User: What is the target, and where does the antibody sit?

Reply: It is a BON domain-containing protein from the Pseudomonas syringae group, possibly just one domain of it. The site spans a helix with neighboring strand and loop residues. All structures and binding outcomes here are computed, not measured.

User: Here is the target: MGLDNLLVIRSKVDIQDIKRLIEEALARSSELDPTRIRICADGDQVKLEGTVHRWRERKAVEHIAWAVPGVKHVENHLLIT

And the starting antibody Fv: VH: EVKLVESGGGLVQPGGSLSLSCAASGFTFSDYFMTWVRQPPGKALEWLALILDEAEGGTTEYSASVKGRFTISRDNSQSILYLQMNALRAEDSATYYCTRIDFNTLAMEYWGQGTTLTVSS VL: DIQMTQSPASLSVSVGETVTITCRATKNNPFSLAWYQQKQGRSPQLLVYAADKLADGVPSRFSGSGSGTQFSLRINSLQSEDFGNYYCQHGDTDTITFGGGTKLEIK

What holds them together?

Reply: Numbering runs sequentially along each chain. Heavy-chain F33, L52 and L106 surround target W55 on the helix, while heavy-chain F103 and N104 reach the loop around target I80. Light-chain CDR-L1 lies along target H73 to L79, and CDR-L3 faces target K59 and E62.

User: For the first round, does light-chain N29Y with T93I retain, exceed or fall short of the starting design's binding?

Reply: It is predicted to fall short, with no reliable pose. Light-chain N29 only grazes target N76, but T93 rests against target W55 and K59 and hydrogen-bonds to E62. Isoleucine lacks a hydroxyl for that bond, though the bulky tyrosine could also contribute.

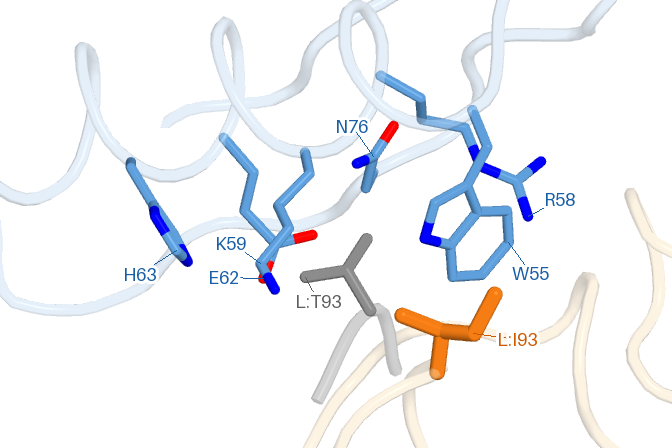
Light-chain T93I, laid onto the earlier design's pose near target W55, K59 and E62, with the old side chain gray, the new orange and target residues blue. The close-ups each come from a single predicted structure, whose polar contacts are dashed; the discussion ignores those that don't recur across predictions.

User: I need something at least as good as the current lead. Does heavy-chain F103M with L106A clear that bar?

Reply: Yes, predicted binding about matches it, though the lead stays. In CDR-H3, methionine keeps phenylalanine's contact with target I80 and its backbone hydrogen bond to R58. Alanine gives up leucine's contact with target W55, apparently tolerably in this pairing.

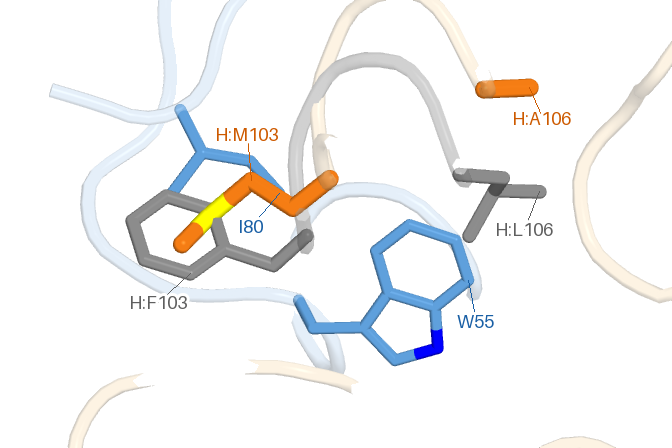
Heavy-chain F103M and L106A with target W55 and I80.

User: Would heavy-chain L52V with light-chain D92F be a step backward?

Reply: Yes, predicted binding worsens, and the pose becomes uncertain. Heavy-chain L52 leans on target W55, which light-chain D92 only brushes. The shorter valine may not reach the tryptophan, or phenylalanine may crowd the interface.

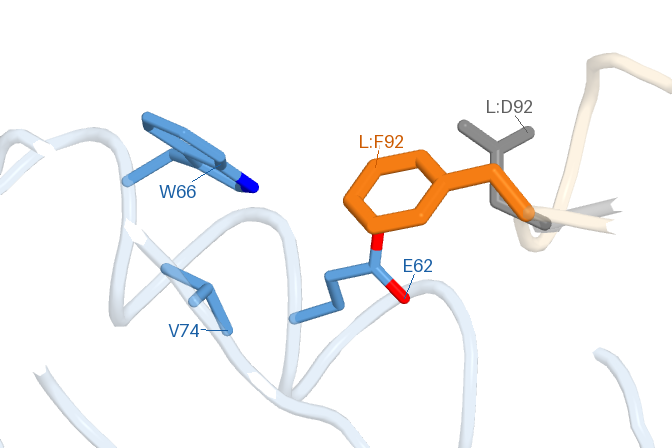
Light-chain D92F near target E62, W66 and V74.

User: How does heavy-chain F103R with light-chain N28I compare with the lead?

Reply: It exceeds it in predicted binding and becomes the current lead. Arginine keeps the contacts with target R58 and I80 and adds a hydrogen bond to the I80 backbone, plausibly helped by its long, polar-tipped side chain. Isoleucine replaces asparagine's bond and packing with target H73 by a bond from its own backbone. Light-chain K27, N29 and T93 also gain contact with target W66, E75 and R58, respectively, so neither edit earns sole credit.

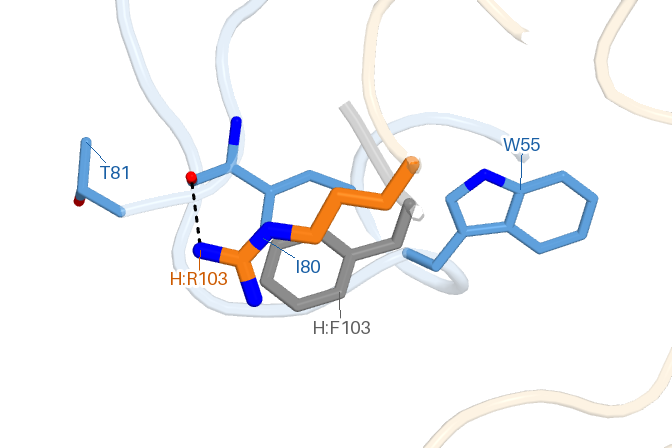
Heavy-chain F103R with target W55, I80 and T81.

User: Is heavy-chain F33M with light-chain P30E at least as good?

Reply: Yes, it comes out about level in the prediction, and the lead is unchanged. Methionine covers target W55, as phenylalanine does. Glutamate exchanges proline's contact with target E75 for one with H77, but brings its negative charge near E75, so gain and cost may cancel.

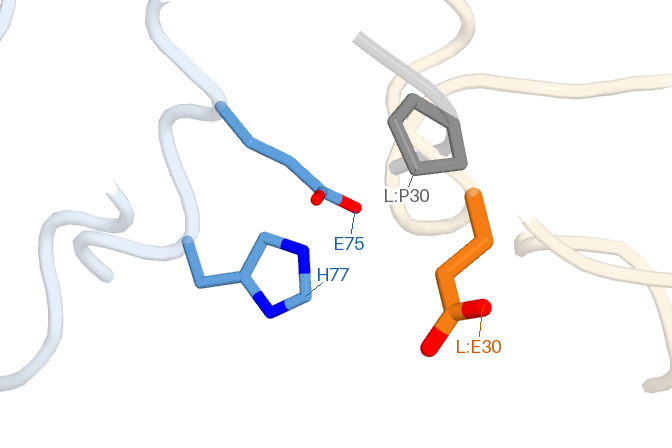
Light-chain P30E beside target E75 and H77.

User: Would heavy-chain E56S with light-chain T93S set the binder back?

Reply: Yes, predicted binding drops sharply, leaving no dependable pose. Heavy-chain E56, in CDR-H2, lies against target R54 and W55 and bonds to the W55 backbone, which serine is probably too short to reach. Light-chain T93 nestles among target W55, R58, K59 and E62; serine keeps its hydroxyl but lacks its methyl group. Either loss could matter.

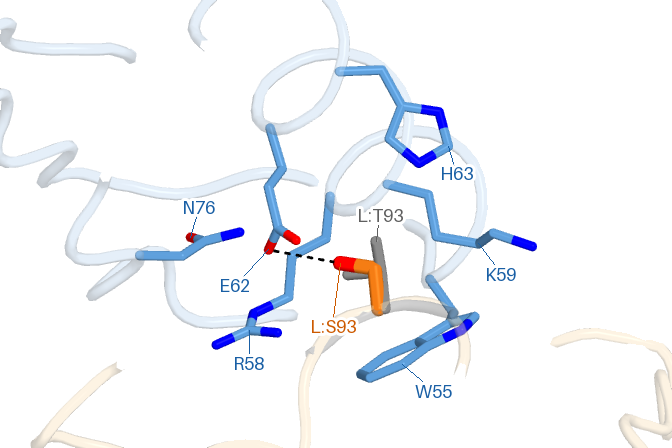
Light-chain T93S among target W55, R58, K59 and E62.

User: Does heavy-chain F33Y with light-chain P30R retain, exceed or fall short of the lead?

Reply: It is predicted to exceed it, and both edits carry forward. Tyrosine preserves the aromatic contact with target W55. Arginine still lies against target E75 and now bonds to it through a backbone that, unlike proline's, can donate a hydrogen bond. Positive charge may also help there, although no salt bridge appears and the edits' shares are unknown.

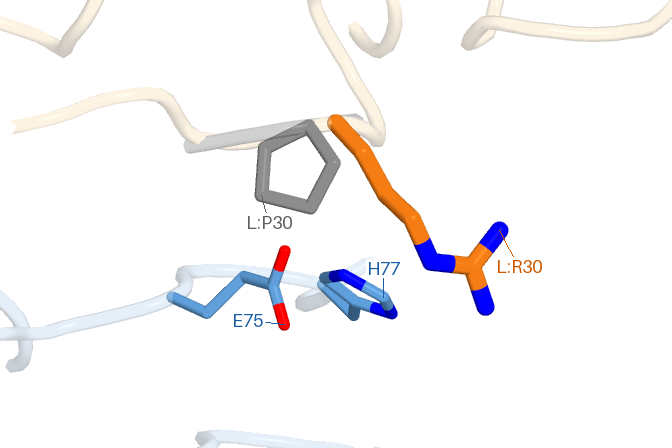
Light-chain P30R beside target E75 and H77.

User: Does heavy-chain L52R with light-chain N29D meet the new lead's standard?

Reply: No, it falls far short in the prediction, with no convincing pose. Heavy-chain L52 gives target W55 a compact nonpolar neighbor, whereas arginine is long and charged. Light-chain N29 touches target E75 and bonds to the N76 backbone; aspartate could repel the former and lacks an amide to donate to the latter.

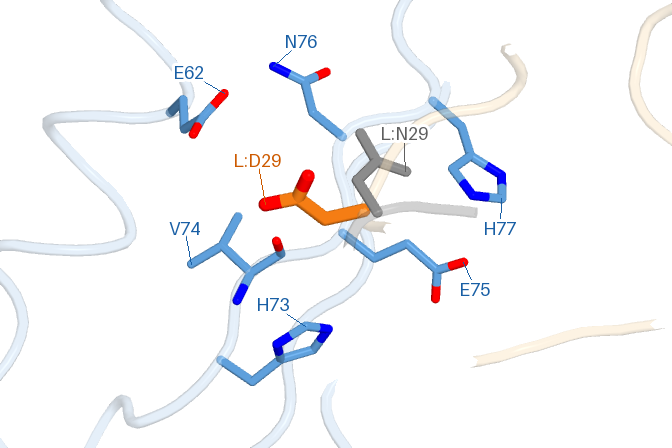
Light-chain N29D near target E75, N76 and H77.

User: Would heavy-chain N104F with light-chain D94E lose ground?

Reply: Yes, a great deal of predicted binding goes, and no pose is trustworthy. Heavy-chain N104 touches target L79 and bonds to R58 and the I80 backbone; phenylalanine adds bulk and cannot hydrogen-bond through its side chain. Light-chain D94 forms a salt bridge with target K59 and a hydrogen bond with H63, which the longer glutamate may misalign.

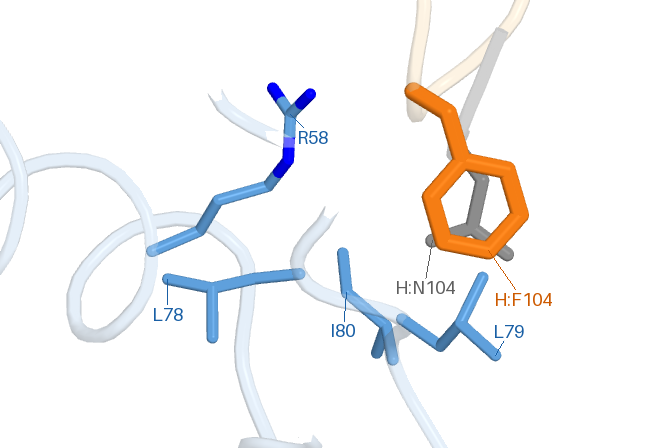
Heavy-chain N104F near target R58, L79 and I80.

User: Where does heavy-chain E56Q with light-chain R30K stand against the lead?

Reply: Far below it in predicted binding, without a settled pose. Glutamine keeps the size of heavy-chain E56 but removes its charge beside target R54, perhaps also weakening the bond to the W55 backbone. Lysine keeps the charge of light-chain R30 and could in principle keep its backbone bond to target E75. That makes glutamine the likelier cause, though this is an inference.

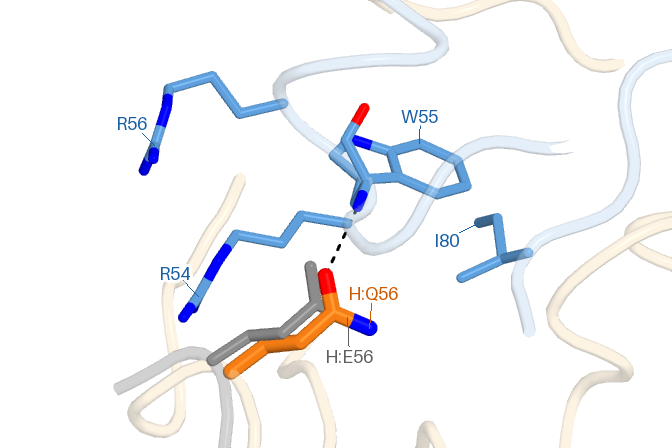
Heavy-chain E56Q near target R54, W55 and R56.

User: Does heavy-chain L106I with light-chain K27T clear the bar?

Reply: No, it is predicted to fall short. Isoleucine still meets target W55, and threonine still meets W66. Light-chain N29 gains contact with target N76, but light-chain T93 loses its backbone bonds to target K59 and E62. These branched replacements may shift how CDR-L3 sits on the helix.

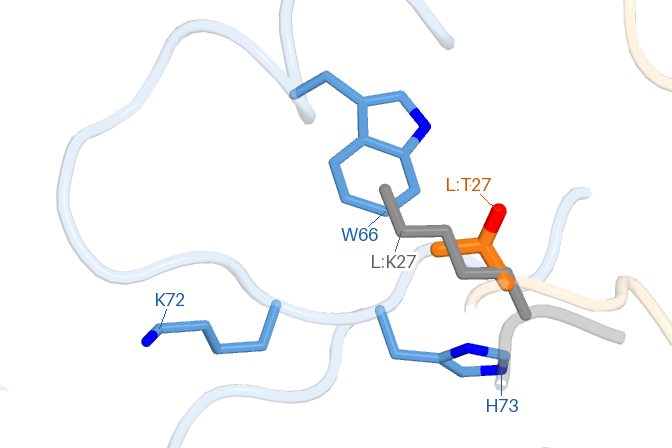
Light-chain K27T near target W66, K72 and H73.

User: Would light-chain F31L with D92T be a step backward?

Reply: No, a predicted step forward, and this becomes the current lead. Leucine keeps phenylalanine's contact with target H77 but lets go of L79. Threonine only skims target W55 and E62, yet removes a negative charge that sits near E62. Relief of that repulsion is a plausible reason, although the leucine may contribute.

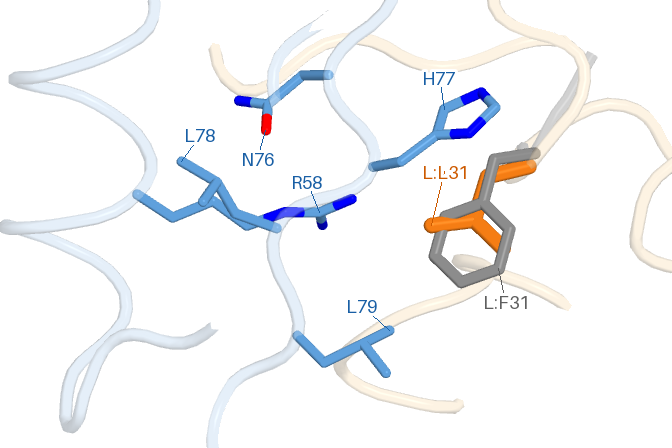
Light-chain F31L near target H77, L78 and L79.

User: Does heavy-chain L50V with light-chain D94E match, beat or trail the lead?

Reply: It trails in predicted binding. Valine loses leucine's steady contact with target W55. Glutamate, despite keeping the charge, loses aspartate's salt bridge to target K59 and bond to H63, suggesting that length matters. Farther off, heavy-chain R103 and light-chain T93 lose contacts with target R58, and light-chain I28 loses its bond to target H73.

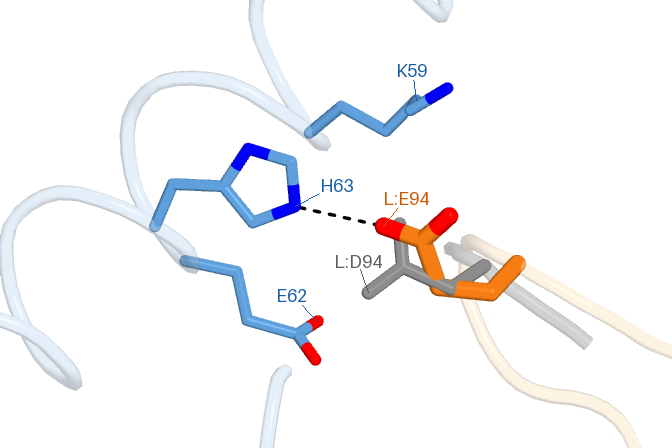
Light-chain D94E beside target K59, E62 and H63.

User: Is light-chain I28N with R30S at least as good as the lead?

Reply: No, its predicted binding is weaker. Asparagine touches target H73 and bonds to E75, and light-chain N29 gains a bond to target E62. However, isoleucine's backbone bond to target H73 disappears, and serine loses arginine's bond to E75, hardly reaching the strand. Those backbone bonds may be worth more than their replacements.

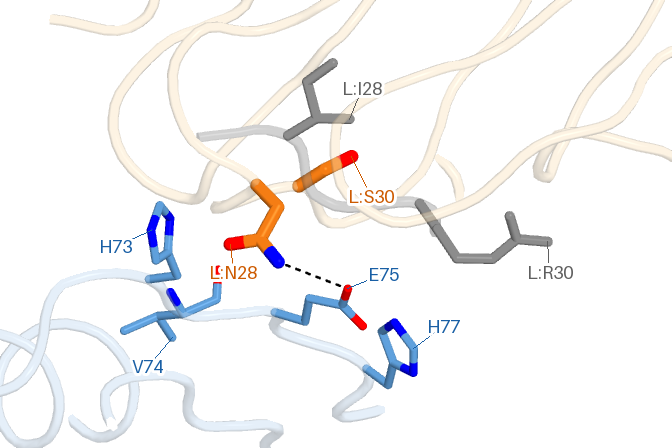
Light-chain I28N and R30S along target H73, V74, E75 and H77.

User: Would heavy-chain N104D with light-chain I28V hurt?

Reply: Yes, predicted binding worsens greatly. Aspartate keeps asparagine's contacts with target R58, L79 and I80, while valine loses the backbone bond to target H73 and merely grazes V74 and E75. The contacts do not explain so large a drop; burying a new charge beside the target's nonpolar loop residues is one possibility.

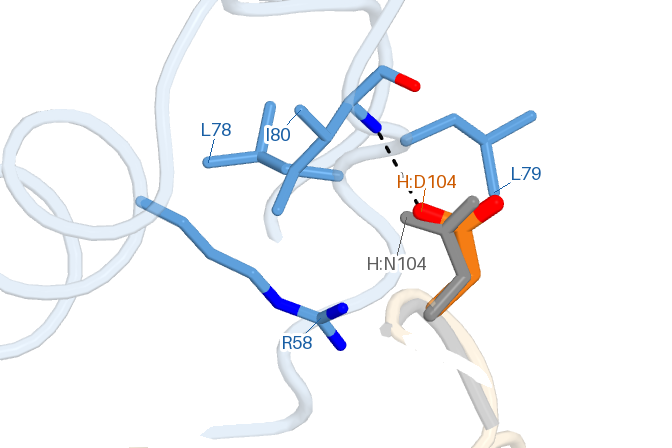
Heavy-chain N104D near target R58, L79 and I80.

User: How does light-chain T93I with D94N measure up?

Reply: It is predicted to fall short of the lead. Isoleucine still touches target K59 and E62 but loses threonine's hydrogen bonds and its contacts with W55 and R58. Neutral asparagine gives up the salt bridge to target K59 and the bond to H63. Contacts with target R58, W66 and H73 vanish elsewhere too, suggesting that this CDR-L3 pair steadies the wider interface.

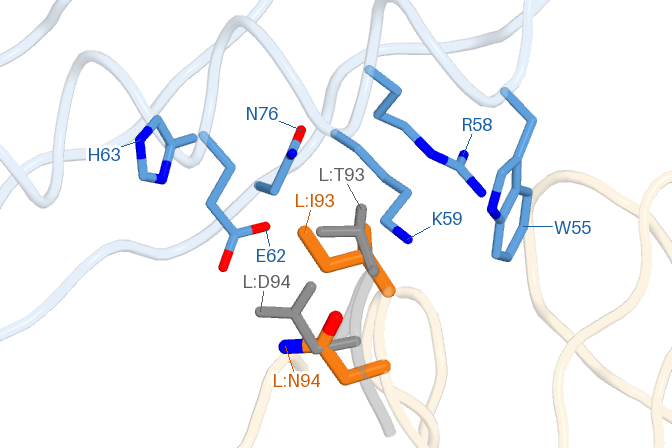
Light-chain T93I and D94N near target K59, E62 and H63.

User: Does heavy-chain E56D with L106D hold the lead's level?

Reply: No, it is predicted to be far weaker, with no credible pose. At heavy-chain 56, aspartate keeps the charge but may be too short to reach the target W55 backbone. At heavy-chain 106, it puts a charge where leucine covers the W55 ring. Either change could unseat the antibody.

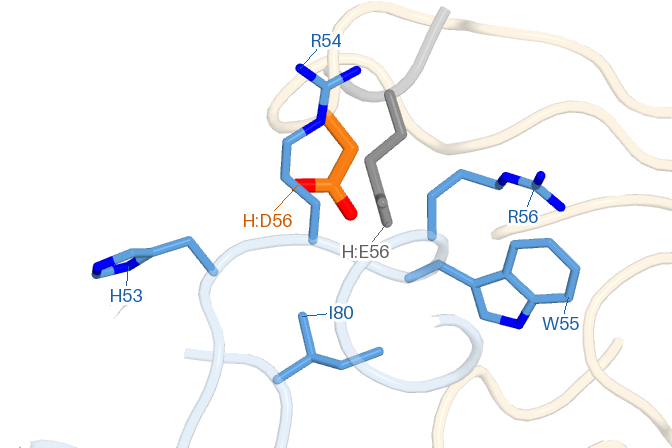
Heavy-chain E56D near target R54, W55 and R56.

User: Which design is best overall?

Reply: The lead from round twelve, carrying heavy-chain F33Y and F103R and light-chain N28I, P30R, F31L and D92T. Its predicted binding is far better than the start's, and its modelled interface is confident.

Its sequence is: VH: EVKLVESGGGLVQPGGSLSLSCAASGFTFSDYYMTWVRQPPGKALEWLALILDEAEGGTTEYSASVKGRFTISRDNSQSILYLQMNALRAEDSATYYCTRIDRNTLAMEYWGQGTTLTVSS VL: DIQMTQSPASLSVSVGETVTITCRATKINRLSLAWYQQKQGRSPQLLVYAADKLADGVPSRFSGSGSGTQFSLRINSLQSEDFGNYYCQHGTTDTITFGGGTKLEIK

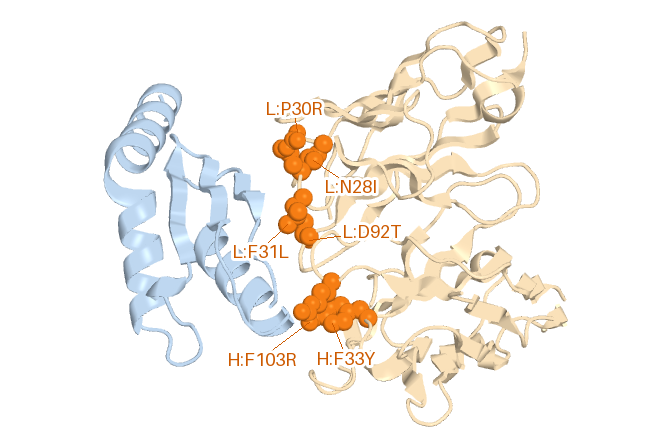
The final complex, with the target pale blue, the binder pale orange and side chains that differ from the start as orange spheres.

User: What does this target want from a binder?

Reply: The predictions favor nonpolar or aromatic cover for target W55, from heavy-chain Y33, L50, L52 and L106. Around it they favor precisely placed polar groups: heavy-chain E56 at the target W55 backbone, heavy-chain R103 and N104 at target R58 and I80, and light-chain T93 at target E62. Light-chain D94 and heavy-chain framework E61 supply negative charge for target K59.

Along target H73 to H77, they favor light-chain I28 and R30 bonding through their backbones, with a neutral amide at N29 and nonpolar L31. Light-chain K27 rests on target W66, and a small, neutral residue appears to suit light-chain 92, near target E62.

They argue against shortening heavy-chain L50 or L52, putting charges against the target W55 ring, and replacing heavy-chain E56 or N104 or light-chain T93 or D94, even with close relatives. Because the edits come in pairs, each preference for a single position remains an inference.